# Shaping a minibinder for a DUF669 protein

The surface this binder covers is a patch of β-strands bordered by loops, with a mix of aromatic, polar and charged side chains. It belongs to the target, a DUF669 domain-containing protein from Bacillota.

Target sequence: MAIDFDKIDRSVDLKGLQADVEDAKKNGGGDFPTIPAGKYEVKLESMEIKGTKADPNRPMLAVSFKILSGEFKNQRLFMNRVLYGTKNDKNMIASAMGFLEKLDSGVPVSFTSYKQFSQLVLDVAEAIDGNLEYAVDYDDSRFNSITVEEIFEVEN

The starting binder, a helical protein of 92 residues: SAEELVQILANNAENLADQIPDHPALEPIFDSMPKLVSKVVDKGVSNLSSEEVDEVSRDLDILEAAFKEIGNQKAKQMLEVIKELREILGLR

Predicted starting complex, target first:
Amino acid sequence: MAIDFDKIDRSVDLKGLQADVEDAKKNGGGDFPTIPAGKYEVKLESMEIKGTKADPNRPMLAVSFKILSGEFKNQRLFMNRVLYGTKNDKNMIASAMGFLEKLDSGVPVSFTSYKQFSQLVLDVAEAIDGNLEYAVDYDDSRFNSITVEEIFEVEN
Amino acid sequence: SAEELVQILANNAENLADQIPDHPALEPIFDSMPKLVSKVVDKGVSNLSSEEVDEVSRDLDILEAAFKEIGNQKAKQMLEVIKELREILGLR
């Protein structure tokens, strides 16, 4: 039985799949060494609160930075922090607030609810809008910390 | 605490899914991690039945095997976290 490629192609969002394939190629498609701990110049690529992959009803701060120079240029650094309803949630939220404050977006940082905080994270990302670049210290430890050390305004 | 260690495991599983999204060992990690979080973080260790402790032990075995299969630096860190978690929970 021959494969009916026309039928398969009609059943798939080809533009969406093509973009996903290009992203997968950029990430090496599998066993891929992690970016080593160290100092990097980056820009904020994305930041939002979304459900975890394991449980979409558990809010997680998801941050992606793009590396701007050096050996790992155009690769991404990821930081994810799960914000669960437990005794430790207050420390995780406080840590997320400290991180947002260091981005120097000009948006005041506060927590009054998960819904409010979710919108705040989007407002911070929008206020930055690619106009800031950062020198970060990346520690690929069990805590996966990304610490903003310097901030640069992008001209233009 | 056991809750903190499970949170570390959960956070790093999400980070690994970003870094190596196509690795087949991610599937058993994301099958087991929600169960582990539910029992240790949400319900709390002191509230677990002996059957639920056995379920935690089995989920840790699954996570351990999956991280061994991944084998990168992050996965090795998670194996250390699993070892610490077993000690706190009194598991082998």

All structures and binding effects described here are computed predictions, and none has been measured. Each mutant is made from the best design so far, called the template, and compared with it. Mutations are always in the binder, and target residues are marked as such.

## Helices 1 and 4 against the target's loops

Q: A10 has no steady contact, while E14 lies against target T52, K53 and M60 and hydrogen-bonds to the backbone of target K53 and A54. Is A10T/E14D predicted to be better, worse or tied?

A: Better, and it becomes the template. T10 reaches target T52, and D14 keeps the old contacts except the bond to target A54. Threonine may fill a small gap, or the shorter acid may fit more comfortably; their effects are not separated here.

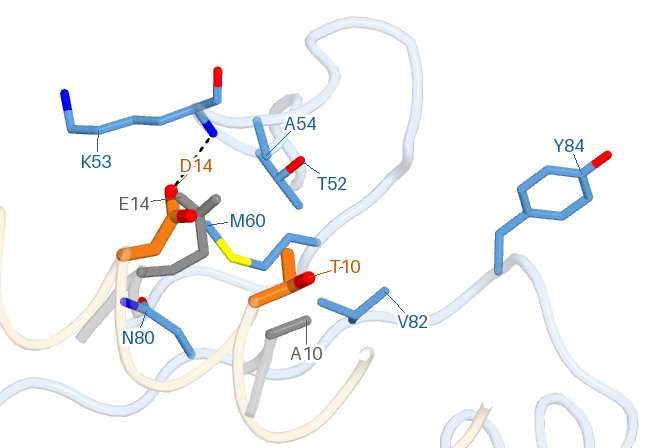
A10T/E14D near target T52, K53 and M60, with old side chains in gray, new ones in orange and target residues in blue. These views use one predicted model apiece and draw its polar contacts as dashes; some don't hold up in repeat predictions, and the text doesn't count them.

Q: S50 in helix 3 makes no lasting contact, and Q77 in helix 4 touches target S141 and bonds to the backbone of target D140 and R142. Does S50D/Q77N compromise predicted binding?

A: No, it improves it, and both mutations carry forward. N77 keeps the bond to target D140 and rests against target R142, while D50 stays off the interface. That makes the shorter amide the likelier contributor, though an indirect effect of D50 is possible.

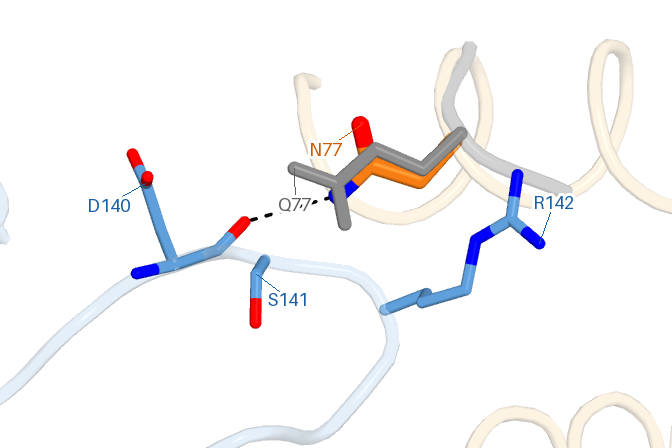
Q77N beside target D140, S141 and R142.

Q: K74 in helix 4 hydrogen-bonds to target Y138 and N144. Where does K74I stand against the template?

A: Level in predicted binding, so the template is unchanged. Isoleucine cannot form those bonds and only grazes target N144, which suggests that they add little net benefit.

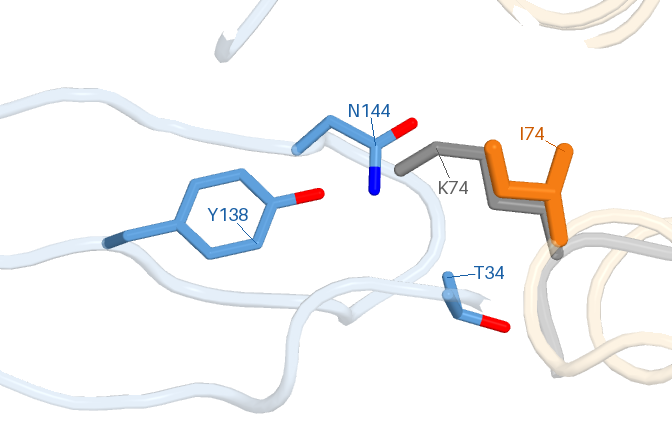
K74I with target T34, Y138 and N144.

Q: N12 in helix 1 bonds to target N144 and the target R142 backbone, while E80 in helix 4 just brushes that arginine. Would you keep N12D/E80D or drop it?

A: Drop it; predicted binding suffers badly. D12 trades both bonds for one to the target F143 backbone, and D80 has no steady contact. Losing the amide's hydrogen-bond donor is a plausible cause, although D80 may share the blame.

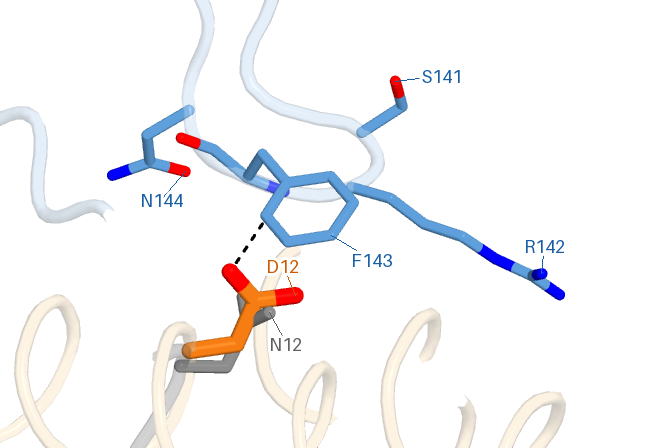
N12D near target R142, F143 and N144.

## Helix 1, its adjoining loop and the arginine patch

Q: Q7 in helix 1 touches target V82 and T86, and I20 in the following loop touches target F32. How does Q7M/I20W rate: better, worse or a tie?

A: Better in the prediction, making it the new template. M7 lies against target R58 and V82, and W20 spans target F32 and P33. Binder A25 and L26 also meet that phenylalanine, and binder D18 gains a salt bridge to target K50. Broader nonpolar packing at either site probably helps.

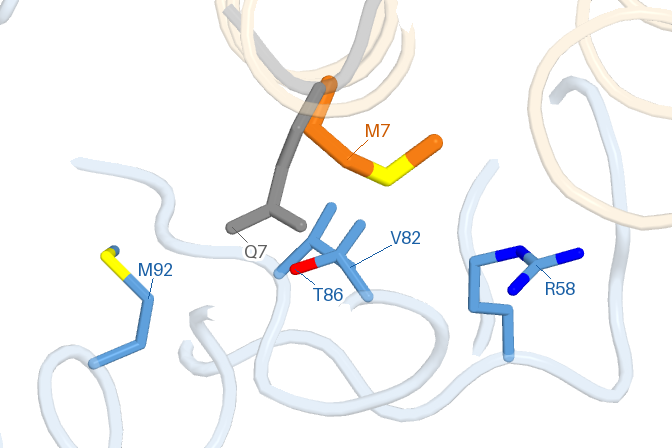
Q7M among target R58, V82 and T86.

Q: N11 contacts target N80 and R81 and bonds to the target V82 backbone. D14 sits against target T52, K53 and M60, bonding to the lysine's backbone. Does N11L/D14Y weaken modelled binding?

A: Yes, severely. L11 makes only glancing contacts, and Y14 bonds to target T52 but loses target K53. The center of helix 1 seems to need compact polar groups that can reach the target's backbone.

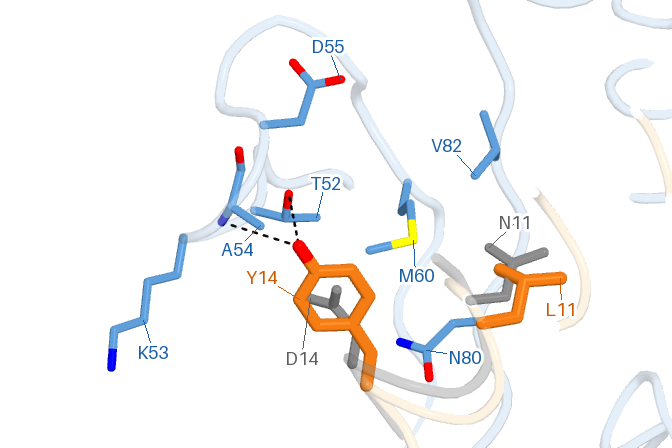
N11L/D14Y facing target T52, K53, M60, N80 and V82.

Q: V81 in helix 4 rests against target R142. Where does V81D fall relative to the template?

A: Far behind in predicted binding, even though D81 keeps the contact and adds a salt bridge. Elsewhere, binder N12 loses its bond to target N144. The charge pair may not repay the cost of stripping water from aspartate, which is also a poor helix former.

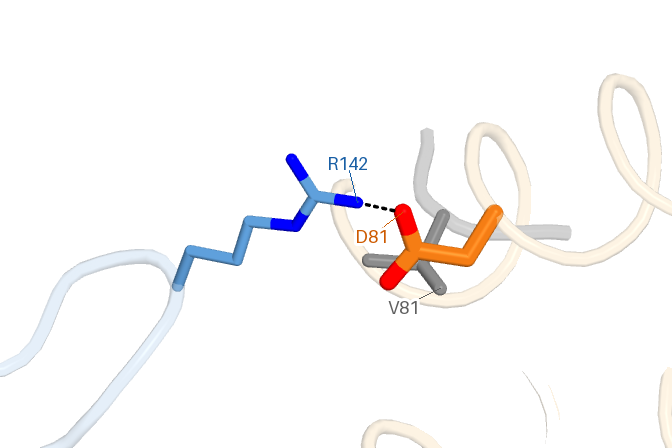
V81D next to target R142.

Q: In helix 1, T10 touches target T52 and V82, and Q19 touches target F78. Is T10S/Q19L one to keep or to drop?

A: One to drop; computed binding falls sharply. L19 still meets target F78, but S10 only skims target T52 and A54, and binder N11 loses its packing against target N80 and R81. Threonine's methyl group may help seat this stretch, though L19 could also be at fault.

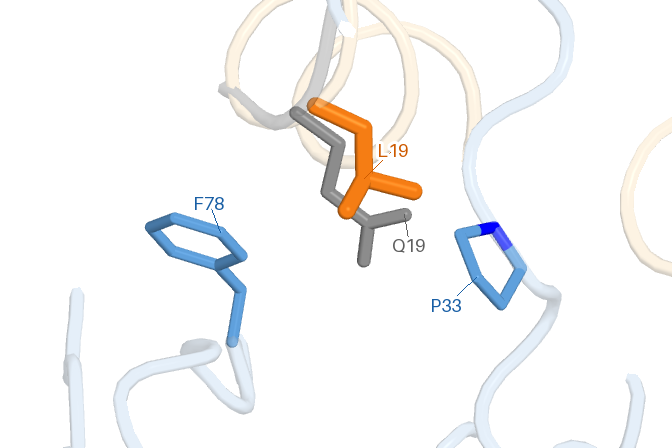
Q19L near target P33 and F78.

Q: In helix 4, K74 bonds to target Y138 and N144, and E84 forms a salt bridge with target R142. Better, worse or tied for K74E/E84L?

A: Far worse, by prediction. E74 still bonds to target N144, but L84 has no steady partner, and binder N12 loses both its hydrogen bonds. Since isoleucine is tolerated at 74, the lost salt bridge or the new negative charge is a likelier cause than the missing lysine.

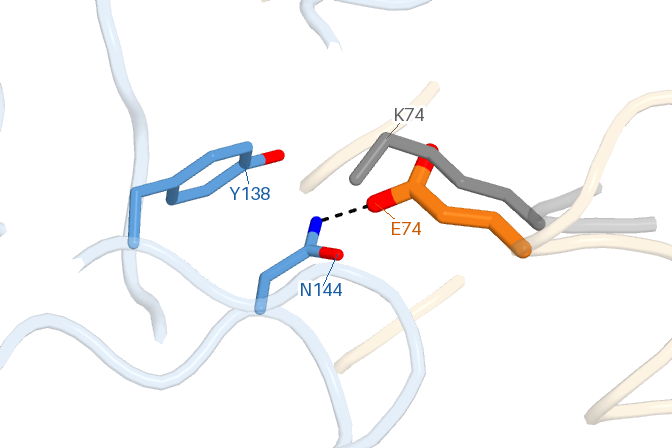
K74E with target Y138 and N144.

Q: D14 contacts target T52, K53 and M60, and F30 in helix 2 leans on the same lysine. Does D14E/F30Y compromise expected binding?

A: Yes, it does. E14 adds a salt bridge to target K53 and a contact with target N80, and Y30 stays on the lysine. However, binder D18 loses its salt bridge to target K50. Together with A10T/E14D, this hints that the shorter acid fits better, though neither mutant isolates it.

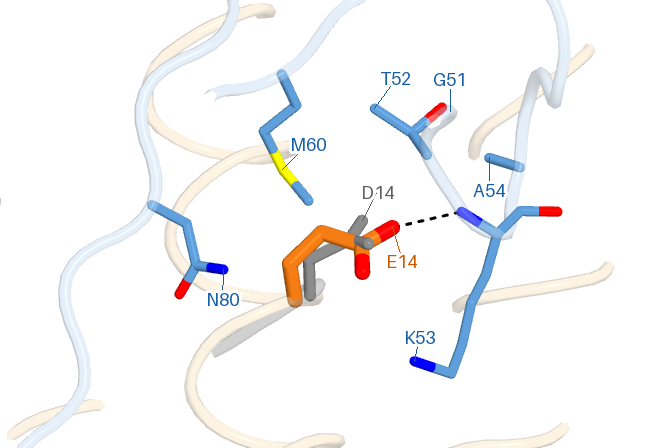
D14E among target T52, K53, M60 and N80.

## The start of helix 1 and the rim

Q: M7 lies against target R58 and V82, and N15, farther along helix 1, bonds to the target F78 backbone. Where does M7F/N15Y stand?

A: Behind the template in modelled binding. F7 extends to target Y84, G85 and T86, while Y15 touches target F78 and N144 without the backbone bond. Binder D18 also loses its bond to target N80. The added aromatic contact apparently fails to make up for these polar losses.

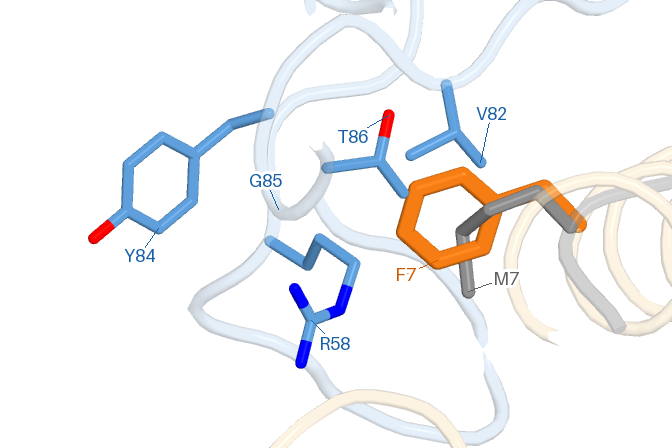
M7F beside target R58, V82, Y84, G85 and T86.

Q: E4 near the start of helix 1 touches target N88, and V81 touches target R142. Would you keep E4N/V81E?

A: No; predicted binding is much weaker. N4 hardly reaches target T86 and N88, while E81 forms a salt bridge with target R142. The resemblance to V81D suggests that an acid is unwelcome at 81, although N4 may add to the loss.

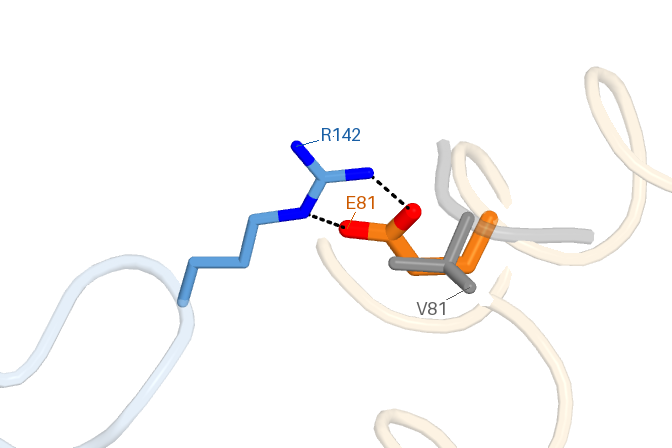
V81E next to target R142.

Q: E3 at the tip of helix 1 contacts target T86. Does E3Y come out better, worse or tied?

A: Much worse in the prediction. Y3 touches target T86 and K87, but binder E4 loses target N88 and binder T10 loses target V82. The ring may nudge the helix, but these contacts do not readily explain so large a drop.

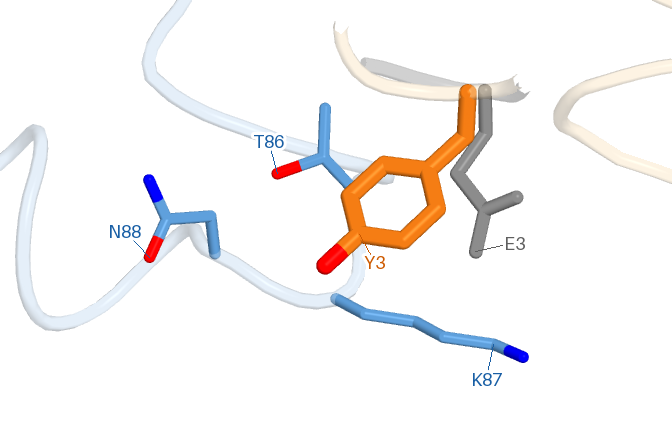
E3Y near target T86, K87 and N88.

## The target's phenylalanine and arginine loops

Q: H23, in the loop after helix 1, touches target D31 and F32 and hydrogen-bonds to that aspartate. Does H23D harm computed binding?

A: No, it improves it, and this mutant becomes the template. D23 retains only target F32, while binder K74 gains a contact with target T34. The contacts offer no clear explanation. Aspartate might stabilize the start of helix 2, as it often does at a helix's amino end.

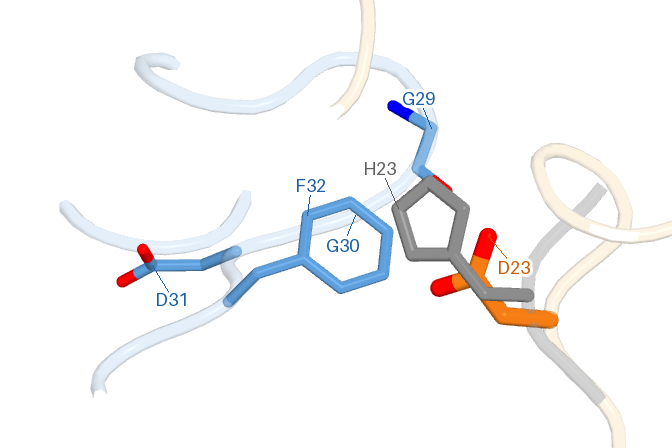
H23D beside target D31 and F32.

Q: E4 meets target N88, and V81 meets target R142. Where does E4L/V81P place against the template?

A: Behind it in predicted binding. L4 and P81 keep the same partners, so lost contact is not the evident cause. Proline lacks a backbone hydrogen-bond donor and may strain helix 4, though leucine's share is unknown.

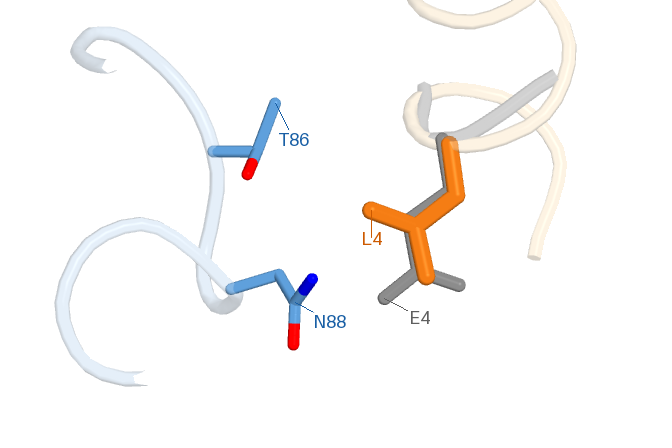
E4L near target T86 and N88.

Q: W20 covers target F32 and P33, while E80 only grazes target R142. Should W20M/E80Q be kept or dropped?

A: Dropped; modelled binding suffers greatly. Q80 remains marginal, but M20 has no steady contact, and binder A25 and I70 also lose target F32. The broad tryptophan ring probably holds this nonpolar cluster together.

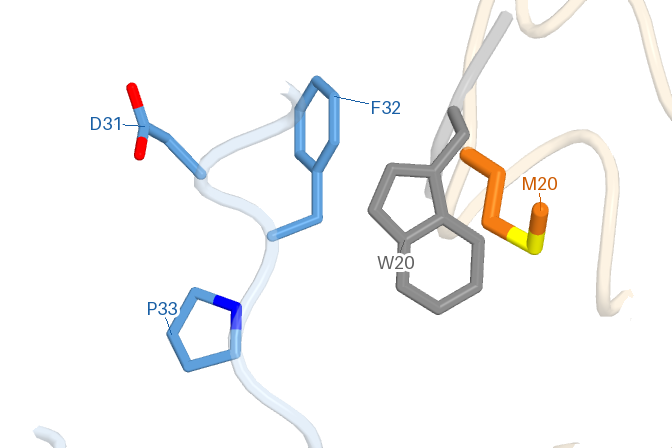
W20M with target D31, F32 and P33.

Q: N12 bonds to target N144 and the target R142 backbone. N77 touches that arginine and bonds to the target D140 backbone. Is N12E/N77E better, worse or a tie?

A: Far worse in predicted binding. E12 scarcely reaches target N144, and E77 puts a negative charge near target D140. Lost hydrogen bonds and charge repulsion probably both contribute.

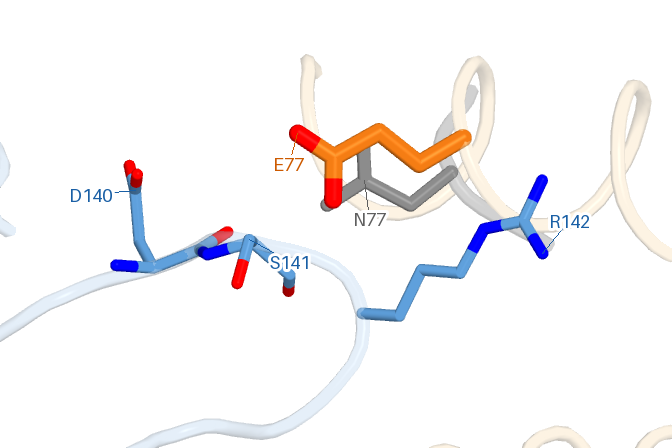
N77E beside target D140, S141 and R142.

Q: N12 links the target R142 backbone and target N144 through hydrogen bonds. Does N12H compromise predicted binding?

A: Yes. H12 keeps the backbone bond and lies against target R142, but loses target N144. With aspartate and glutamate also appearing in losing mutants, asparagine seems best shaped to serve both partners.

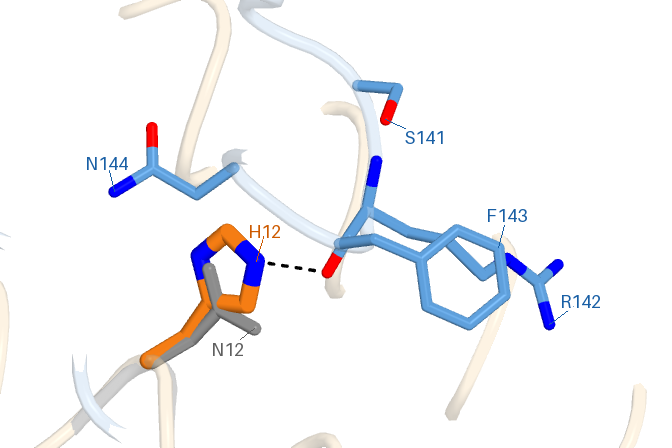
N12H near target R142, F143 and N144.

## The whole interface

The best design overall is Q7M/A10T/E14D/I20W/H23D/S50D/Q77N. It is predicted to bind far better than the start, and its interface is modelled with confidence.

Its sequence: SAEELVMILTNNADNLADQWPDDPALEPIFDSMPKLVSKVVDKGVSNLSDEEVDEVSRDLDILEAAFKEIGNQKAKNMLEVIKELREILGLR

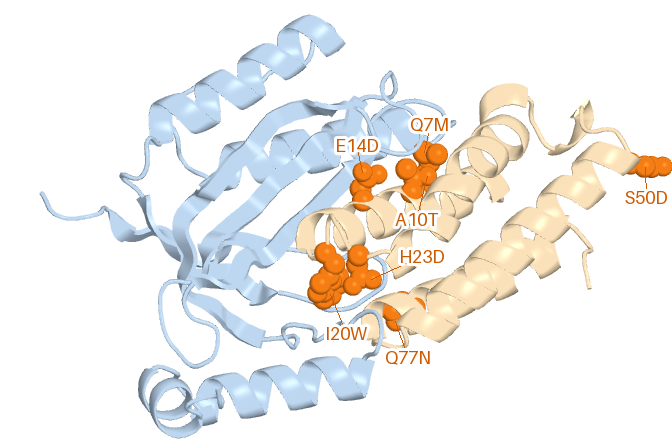
The final complex, with the target in pale blue, the binder in pale orange and side chains that differ from the start as orange spheres.

The predictions favor a binder whose helix 1 offers compact polar side chains to the target's backbone: N11, N12, D14 and N15. Around them, they favor threonine at 10, methionine at 7 and a large aromatic at 20 to cover target F32 and P33, with aspartate at 23. Many of these preferences come from paired mutations, so the evidence is most direct for N12 and D23.

On helix 4, the favored arrangement surrounds target R142 with a short amide at 77, nonpolar valine at 81 and an acid at 84. Position 74 accepts isoleucine as readily as lysine.

The predictions argue against acids at binder positions 12, 77 and 81, proline within helix 4, and aromatic rings at 3, 7, 14 or 15. On this surface, an extra salt bridge or a larger contact often comes with weaker predicted binding when existing hydrogen bonds or packing are lost in exchange.